The target was a bacterial RNA-binding S4 domain-containing protein.

Target sequence: MAKDDRQYVNFPLDREFIALNDLLKLAGVCDSGGAGKALVAAGEVAVDGATESRKTAKIRAGQVVDVAGVRIRVVAG

Starting antibody Fv, numbered sequentially along its heavy (H:) and light (L:) chains: VH: QVQLVQSGAEVKKPGSSVKVSCKASGGTSSLFWIHWVRQAPGQGLEWMGGIFLSEGTTDYNQRFKGRVTITADESTSTAYMELSSLRSEDTAVYYCARTDINVNGLAYEDYWGQGTLVTVSS VL: DIVMTQTPLSLSVTPGQPASISCRSSQSLYLYADINLLHWYLQKPGQSPQLLIYFASNRASGVPDRFSGSGSGTDFTLKISRVEAEDVGVYYCMQRLESPRTFGQGTKLEIK

Folding the sequences together gives this model.
């Protein structure tokens, strides 16, 4: 049985997409826009397992964002 | 049960520096932000910056550029705010506030320290 | 910086009567769906600020239901349906859509 220490967030998305930095604001990982941009620029954010360097990357339902020990599952709202 | 305890009041001379501490206790996670907000006598609230404790990521109000440094010691769950080149207008109560990562992504909650009075006078 | 403007700056209310405080932002605080990154705080005399309302309309834990928030975009309102003595203090709106976080000037509520 695999152990998983991550905190999970289920984020309901009822639009086509959300910008990565905006998603991080709502999840509380980045409590302001500046913090989100810094984490993305530092390479601390992965989308679907691959490092994402663009703070405005469009995140859609079905995607997974990993950052700071948190896994954000974006689900259709 | 989350509790933020700040270091005690300080009296400083112009041109010096002050370092205020904020120790977080309680709660079940180390995944949180500590923000610093100050309030001059009789005035409103002004955000200075913040730090994500586990990663050390900082965000600063550019108004304080070059004068404020925010650091953290994750092992003691303590954040520090250092303000340099103090002036009389820096006299204020300095608050720390904690915000945790929200597992639902649709809620928001914060906790505030008791405040630290810093008086800058000749 | 996003400028937050509160009206009125002070308010004197007879106990049991309603109160209403307006907050206007210099740009939209809309993020996604019905979420606006606008929060309301109360600072009671001699105390630290405390969260009342988050995302414009959601009451924080322990906040009585006589407090309600509404609005979207650039215009937001905090209402107290029946003011009580413990509601005295300074009310602030705060945005966290963009860095830096910014607060309104505050609205001082007094009992007359």
């Amino acid at each position: 049985m695999a152990k998983d220490d991550r905190q999970y967030v289920n984020f309901p998305l009822d639009r086509e997409f959300i910008a990565l930095n905006d998603l991080l604001k709502l999840a509380g990982v980045c409590d302001s826009g500046g913090a989100g941009k810094a984490l993305v620029a530092a390479g601390e954010v992965a989308v679907d397992g691959a490092t994402e360097s663009r703070k405005t990357a469009k995140i859609r339902a079905g995607q997974v964002v990993d950052v700071a020990g948190v896994r954000i599952r974006v689900v259709a709202g | 049960q989350v509790q933020l305890v700040q270091s005690g009041a300080e009296v400083k001379k112009p041109g010096s520096s002050v370092k205020v501490s904020c120790k977080a206790s309680g709660g079940t996670s180390s995944l949180f932000w500590i923000h610093w907000v100050r309030q001059a006598p009789g005035q409103g609230l002004e955000w200075m910056g913040g730090i994500f404790l586990s990663e050390g990521t900082t965000d600063y109000n550019q108004r304080f550029k070059g004068r404020v440094t925010i650091t953290a010691d994750e092992s003691t769950s303590t954040a520090y705010m250092e303000l340099s080149s103090l002036r009389s207008e820096d006299t204020a109560v300095y608050y720390c506030a904690r915000t945790d990562i929200n597992v639902n992504g649709l809620a928001y909650e914060d906790y505030w320290g008791q405040g630290t009075l810093v008086t800058v006078s000749s | 910086d996003i400028v937050m403007t509160q009206t009125p700056l002070s308010l004197s209310v007879t106990p049991g009567q309603p109160a209403s405080i307006s907050c206007r932002s210099s740009q939209s605080l809309y993020l996604y769906a019905d979420i606006n990154l606008l929060h309301w705080y109360l600072q009671k005399p001699g105390q630290s600020p405390q969260l009342l309302i988050y995302f414009a309309s959601n009451r924080a834990s322990g906040v009585p239901d006589r407090f309600s928030g509404s609005g979207s975009g650039t215009d937001f309102t905090l209402k107290i349906s029946r003011v009580e003595a413990e509601d005295v203090g300074v009310y602030y709106c705060m945005q966290r859509l963009e860095s830096p976080r910014t607060f309104g000037q505050g609205t001082k509520l007094e009992i007359k």

All structures and outcomes here came from computational prediction, and none was confirmed by experiment.

## Candidate 1: H:Tyr108Asp

H:Tyr108Asp, in CDR-H3, left predicted affinity about the same. The tyrosine had only grazed target Asp31, and the aspartate made no lasting contact. Elsewhere, H:Trp33 lost its packing against target Ala35. The ring seemed to contribute little, and the starting Fv remained the best design so far.

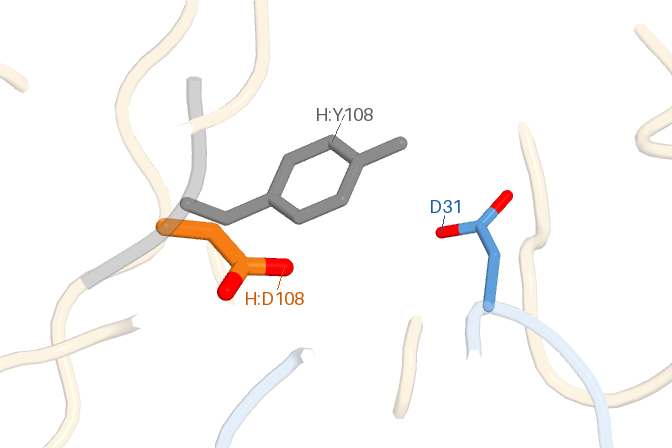
H:Tyr108Asp near target Asp31, with the old side chain in gray, the new one in orange and target residues in blue. Each close-up shows one of several predicted models, with close polar atoms joined by dashes; only those that persist from model to model count as bonds in the text.

## Candidate 2: H:Asn104Met

With H:Asn104Met, also in CDR-H3, computed binding held steady. Asparagine had brushed target Val9 and Asn10, while methionine brushed only Asn10. H:Ser30 gained a hydrogen bond to target Gln7, but H:Trp33 left target Ala35 and L:Tyr32 lost its bond to the backbone of target Asp14. The substitution was not kept.

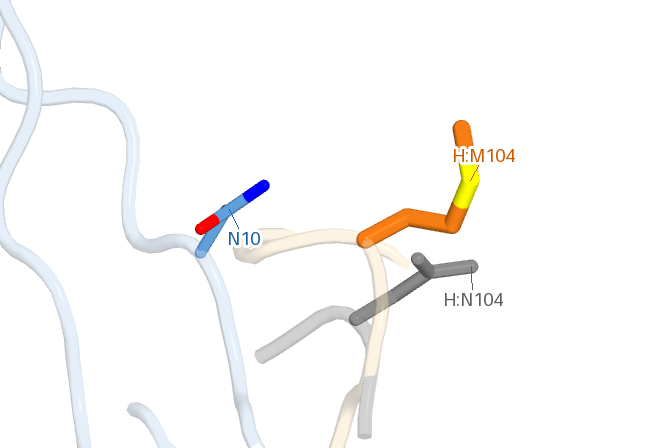
H:Asn104Met beside target Asn10.

## Candidate 3: L:Tyr32Arg

Predicted affinity was lower with L:Tyr32Arg in CDR-L1. The tyrosine had rested against target Leu13, Arg15, Ile18 and Leu26, and hydrogen-bonded to the side chain and backbone of target Asp14. The variant could not be placed reliably and was dropped. Arginine probably made a poor replacement for a ring on this largely hydrophobic patch, which already held a positive charge.

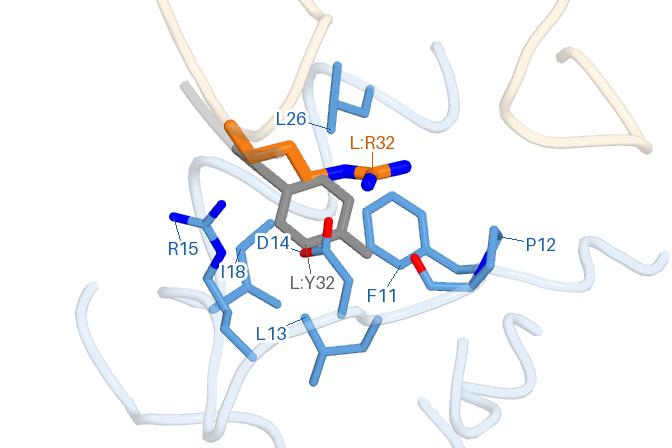
L:Tyr32Arg among target Leu13, Asp14, Arg15, Ile18 and Leu26.

## Candidate 4: H:Trp33Ile

The CDR-H1 substitution H:Trp33Ile came out level in the prediction and was not adopted. Tryptophan had hydrogen-bonded to the backbone of target Val29 and lain against target Asp31 and Ala35. Isoleucine only skimmed the target from Gly28 to Asp31. The contacts did not explain why this loss cost so little.

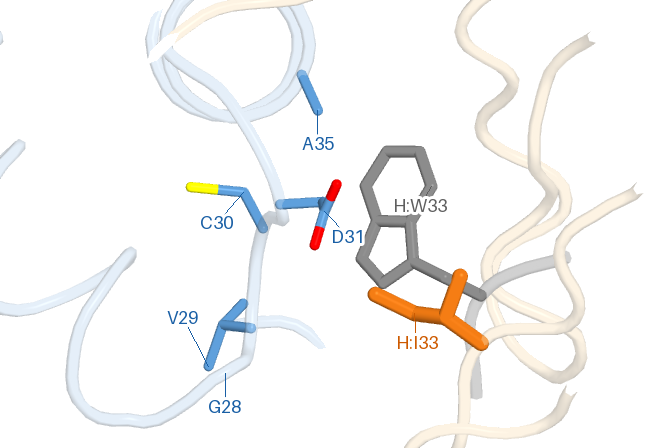
H:Trp33Ile with target Gly28, Val29, Cys30, Asp31 and Ala35.

## Candidate 5: H:Asp59His

Computed binding was essentially unchanged by H:Asp59His in CDR-H2. A hydrogen bond to target Ser32 gave way to packing against target Ala35. H:Asn102 lost its backbone bond with target Ala27, and L:Arg96 lost both its bond to the backbone of target Lys25 and its salt bridge with target Asp31. Either the new packing compensated or those links were worth little. Aspartate was retained.

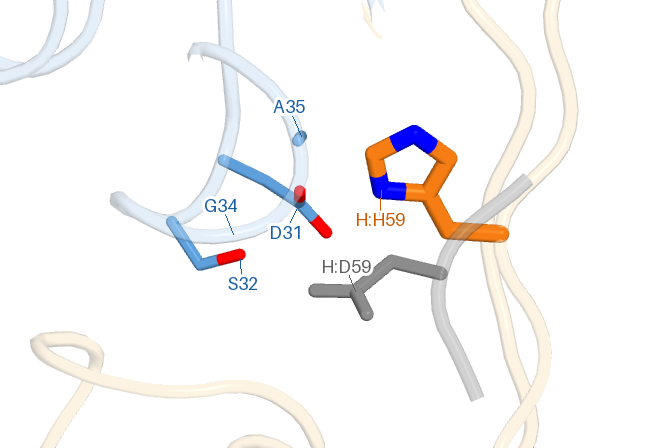
H:Asp59His near target Ser32 and Ala35.

## Candidate 6: H:Ile101Met

H:Ile101Met, in CDR-H3, came out behind in the prediction and was discarded. Isoleucine had sat against target Gly28, Val29 and Val70, whereas the methionine variant had no dependable binding geometry. Methionine is also hydrophobic, so its longer, more flexible shape may have been the difficulty.

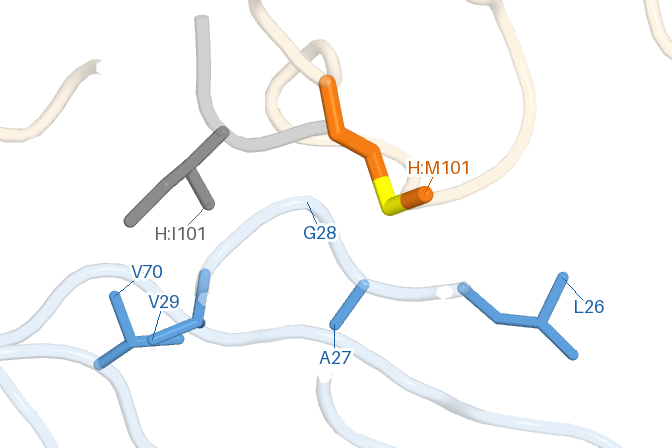
H:Ile101Met laid onto the earlier design's pose, with target Gly28, Val29 and Val70.

## Candidate 7: H:Ile101Trp

Computed binding went down with H:Ile101Trp at the same position. The modelled complex was too uncertain to show what replaced the packing against target Gly28, Val29 and Val70. The indole was plausibly too bulky for a space that suited isoleucine, which stayed.

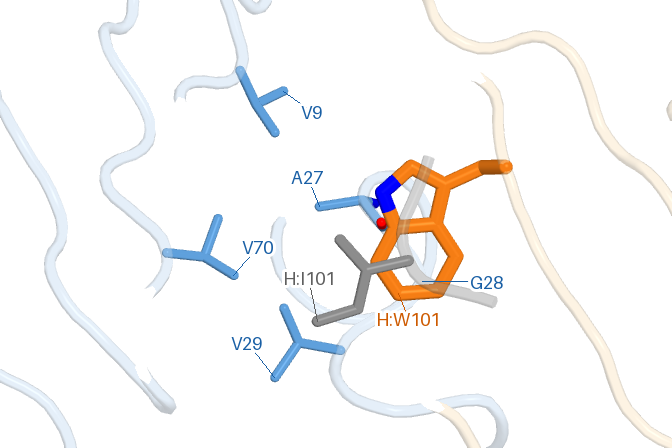
H:Ile101Trp superposed on the earlier design's pose, near target Val9, Gly28, Val29 and Val70.

## Candidate 8: L:Ala33Gly

L:Ala33Gly, in CDR-L1, made no clear difference to predicted affinity. Alanine had been in glancing contact with target Asp14 and Arg15, and glycine stayed just within reach of Arg15. The methyl group appeared dispensable, but removing it brought no gain, so alanine remained.

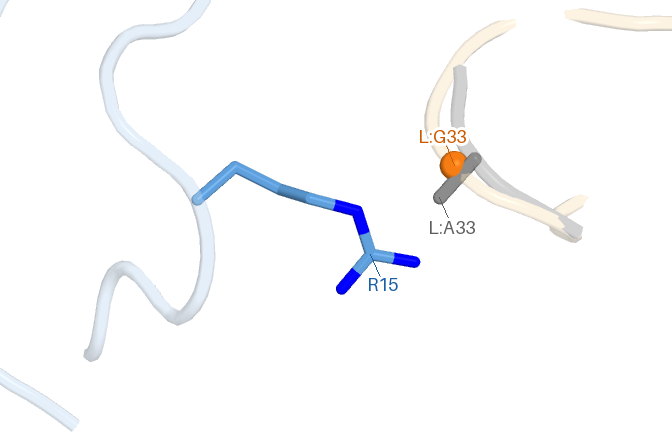
L:Ala33Gly beside target Arg15, with the old binder laid onto the new pose.

## Candidate 9: H:Trp33Tyr

The CDR-H1 substitution H:Trp33Tyr lowered predicted affinity and was set aside. Tryptophan had bonded to the backbone of target Val29 and leaned on target Asp31 and Ala35, but no trustworthy arrangement emerged with tyrosine. Since isoleucine had been tolerated, losing the indole could not be the whole reason. The tyrosine's ring geometry or hydroxyl may have fitted poorly.

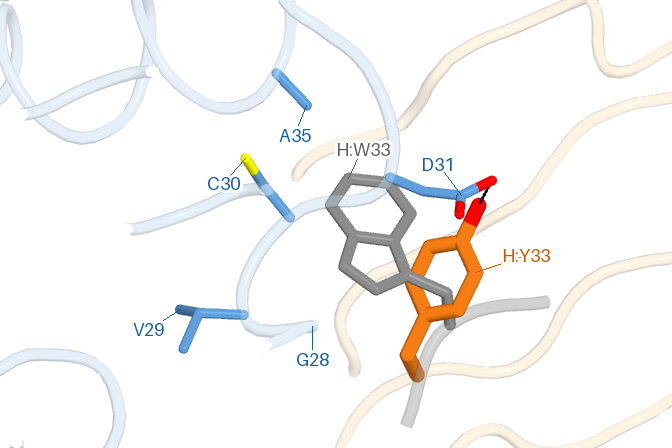
H:Trp33Tyr with target Val29, Asp31 and Ala35.

## Candidate 10: L:Arg101Leu

In CDR-L3, L:Arg101Leu left computed binding about where it was and was not carried forward. The salt bridge with target Asp31 became a faint touch, and H:Trp33 no longer packed against target Ala35. The bridge may have been expendable because Asp31 had other partners in the starting design, including H:His35 and L:Arg96.

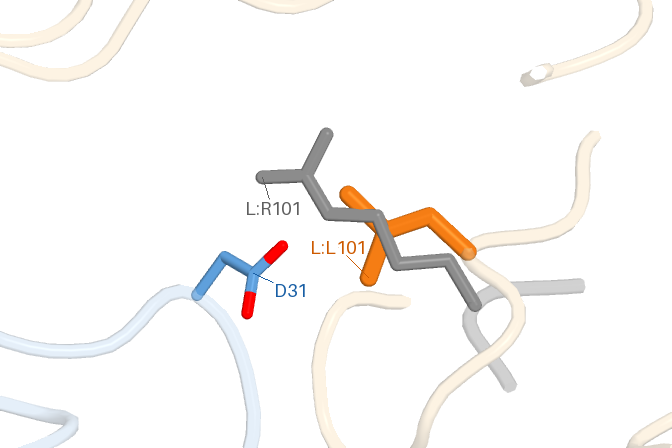
L:Arg101Leu beside target Asp31.

## Candidate 11: H:Ile101Leu

H:Ile101Leu in CDR-H3 roughly tied with the best design so far in the prediction. Leucine kept the packing against target Gly28 and Val70, though not Val29. Set beside methionine and tryptophan, this suggested that the site preferred a branched aliphatic side chain of about isoleucine's size. Isoleucine was kept.

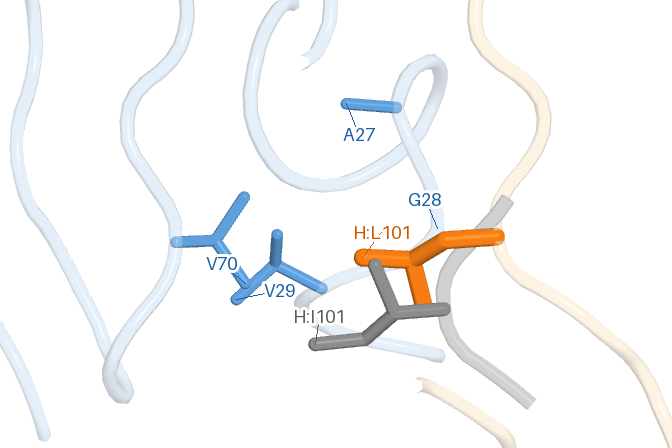
H:Ile101Leu with target Ala27, Gly28, Val29 and Val70.

## Candidate 12: H:Asp59Asn

Predicted affinity hardly moved with H:Asp59Asn in CDR-H2, and it was not adopted. Asparagine preserved the hydrogen bond to target Ser32. H:Trp33 lost its contact with target Ala35, L:Tyr32 lost its bond to the backbone of target Asp14, and H:Glu55 no longer lay close to the like-charged target Glu44. As with histidine, the result implied that this position did not need a negative charge.

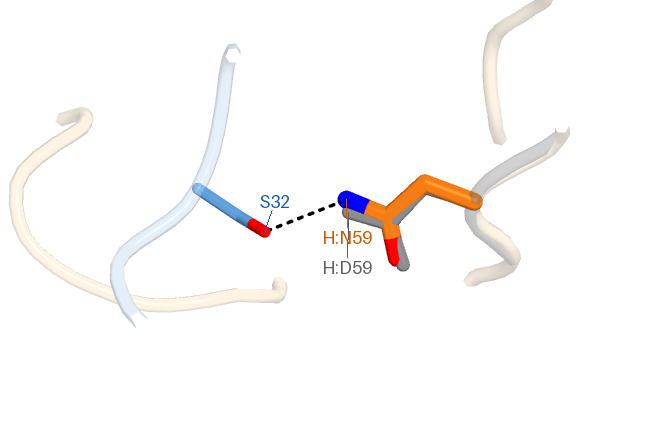
H:Asp59Asn beside target Ser32, with the old binder laid onto the new pose.

## Candidate 13: L:Leu31Asp

With L:Leu31Asp in CDR-L1, computed binding went down. Leucine had nestled against target Asp22 and Leu26, while the variant's placement was uncertain. Aspartate would both remove hydrophobic surface and bring a negative charge near Asp22, either of which could explain the result. Leucine stayed.

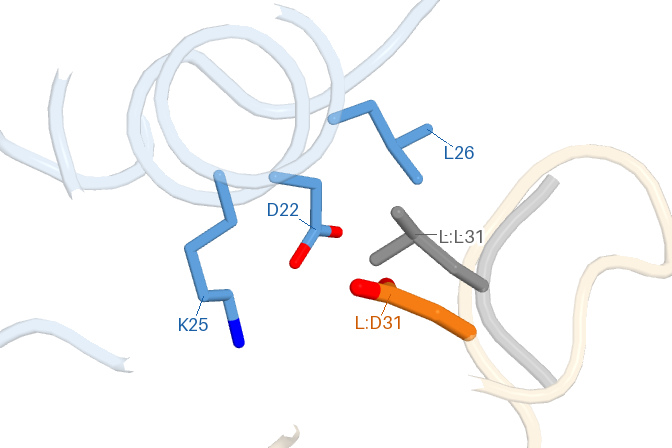
L:Leu31Asp near target Asp22, Lys25 and Leu26.

## Candidate 14: H:Ile101Asn

The CDR-H3 substitution H:Ile101Asn fell behind in the prediction and was dropped. No reliable complex was obtained to compare with isoleucine's contacts at target Gly28, Val29 and Val70. Asparagine resembles the tolerated leucine in shape but is polar, so the site probably required hydrophobicity as well as fit.

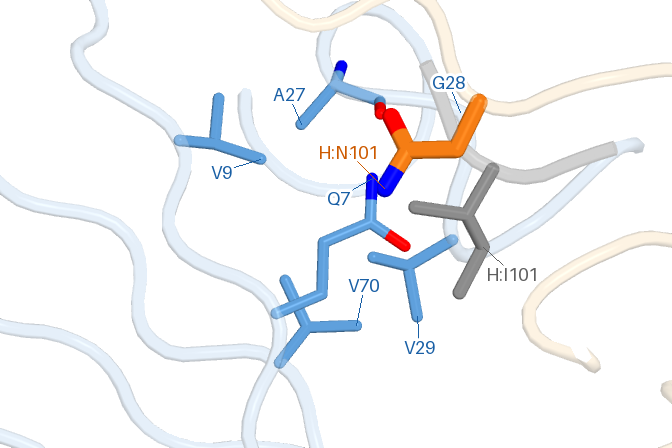
H:Ile101Asn among target Gln7, Gly28, Val29 and Val70.

## Candidate 15: L:Ala33Tyr

L:Ala33Tyr in CDR-L1 gave much the same predicted affinity as the starting Fv, still the best design so far. Where alanine had merely grazed target Asp14 and Arg15, tyrosine packed against both and hydrogen-bonded to the Asp14 backbone. H:Val103 also gained a backbone bond with target Asn10. Why the added contacts brought no gain was unclear, and the substitution was not kept.

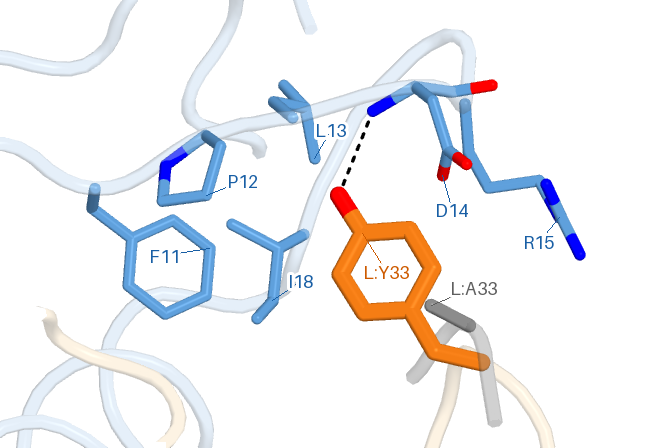
L:Ala33Tyr with target Leu13, Asp14 and Arg15.

## Candidate 16: H:Glu55Tyr

Predicted affinity was higher with H:Glu55Tyr in CDR-H2. Glutamate had lain against target Ala68 with its charge close to that of target Glu44. Tyrosine kept the Ala68 contact and hydrogen-bonded to Glu44, probably turning a repulsion into an attraction. Although H:Asn102 lost its backbone bond with target Ala27, this candidate became the best design so far.

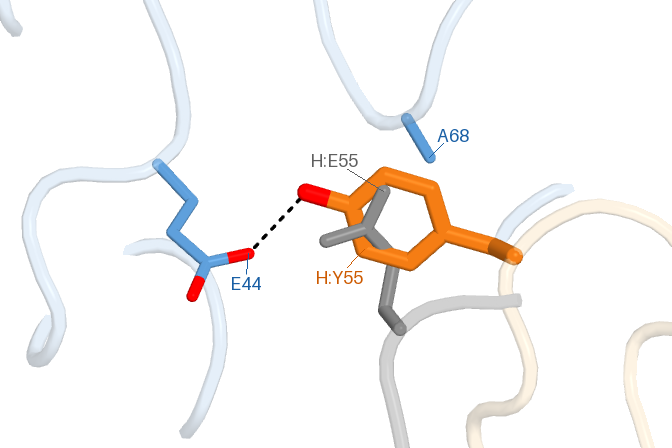
H:Glu55Tyr beside target Glu44 and Ala68.

## Candidate 17: L:Arg96Asn

Added to the H:Tyr55 design, L:Arg96Asn in CDR-L3 came out ahead in the prediction and was carried forward. Arginine had formed a salt bridge with target Asp31 and bonded to the backbone of target Lys25, whereas asparagine simply hydrogen-bonded to Asp31.

In CDR-H3, H:Asn102 regained its backbone bond with target Ala27 and packed against that residue, while H:Ile101 exchanged contact with target Gly28 for target Gln7. The shorter side chain may have satisfied Asp31 while letting the neighbouring loop settle more favorably.

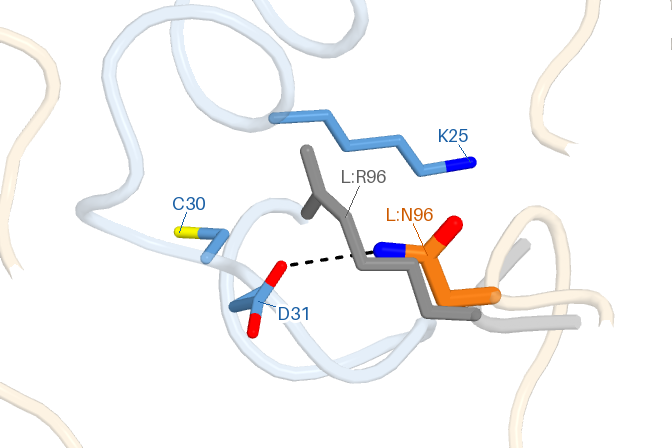
L:Arg96Asn with target Lys25, Cys30 and Asp31.

## Candidate 18: L:Leu37Glu

L:Leu37Glu in CDR-L1, made on the design carrying H:Tyr55 and L:Asn96, sent computed binding sharply down and was discarded. Leucine had lightly touched target Lys25 and Leu26, and glutamate packed against Lys25 and formed a salt bridge with it. Across the interface, however, H:Leu31 lost target Val70, and H:Tyr55 lost its packing with target Leu39 and its hydrogen bond to target Glu44. The new charge pair may have shifted the binder at the heavy chain's expense.

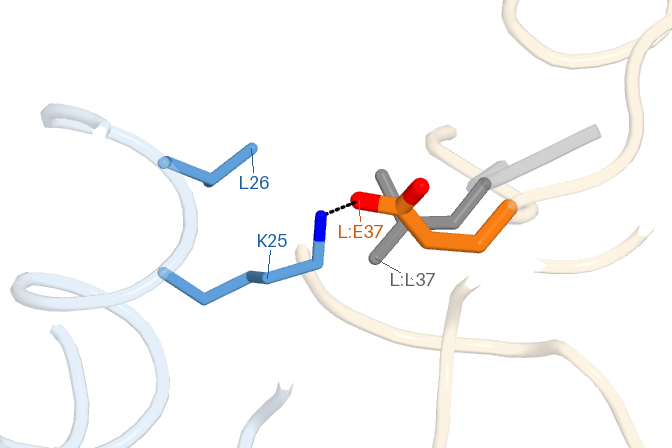
L:Leu37Glu beside target Lys25 and Leu26.

## The final design

The best design overall combined H:Glu55Tyr and L:Arg96Asn. It came out far ahead of the starting Fv in the prediction, and its interface was modelled with moderate confidence.

Final sequence: VH: QVQLVQSGAEVKKPGSSVKVSCKASGGTSSLFWIHWVRQAPGQGLEWMGGIFLSYGTTDYNQRFKGRVTITADESTSTAYMELSSLRSEDTAVYYCARTDINVNGLAYEDYWGQGTLVTVSS VL: DIVMTQTPLSLSVTPGQPASISCRSSQSLYLYADINLLHWYLQKPGQSPQLLIYFASNRASGVPDRFSGSGSGTDFTLKISRVEAEDVGVYYCMQNLESPRTFGQGTKLEIK

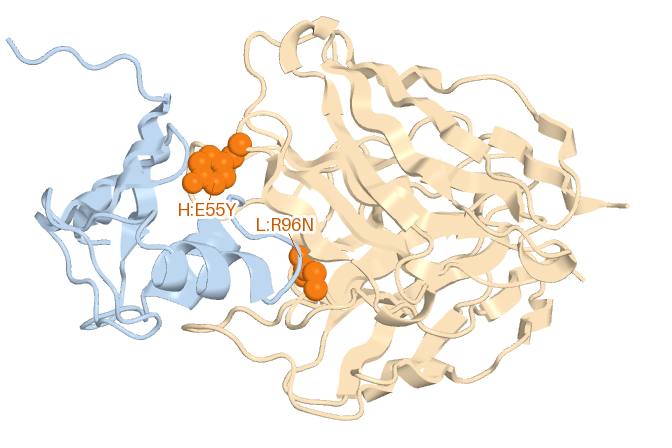
The whole final complex, with the target in pale blue, the binder in pale orange and the side chains changed by H:Glu55Tyr and L:Arg96Asn as orange spheres.

## What the target wanted from a binder

The predictions favored neutral hydrogen-bond donors at H:55 and L:96, each facing a target carboxylate: tyrosine for Glu44, with its ring against target Leu39 and Ala68, and asparagine for Asp31. H:His35, H:Thr99 and L:Arg101 completed the polar network around Asp31, although the arginine had been replaceable in the starting design.

They also favored preserving the hydrophobic contacts. That meant isoleucine or leucine at H:101 near target Val29 and Val70, leucine at L:31 against target Leu26, and tyrosine at L:32 over target Leu13, Ile18 and Leu26. H:33 accepted tryptophan or isoleucine, while H:59, H:104, H:108 and L:33 were indifferent to the substitutions tried.

The predictions argued against aspartate at L:31, arginine at L:32, tyrosine at H:33, an acid facing target Glu44, and longer, bulkier or polar residues at H:101. They most strongly disfavored glutamate at L:37, where a new salt bridge came with the loss of contacts elsewhere.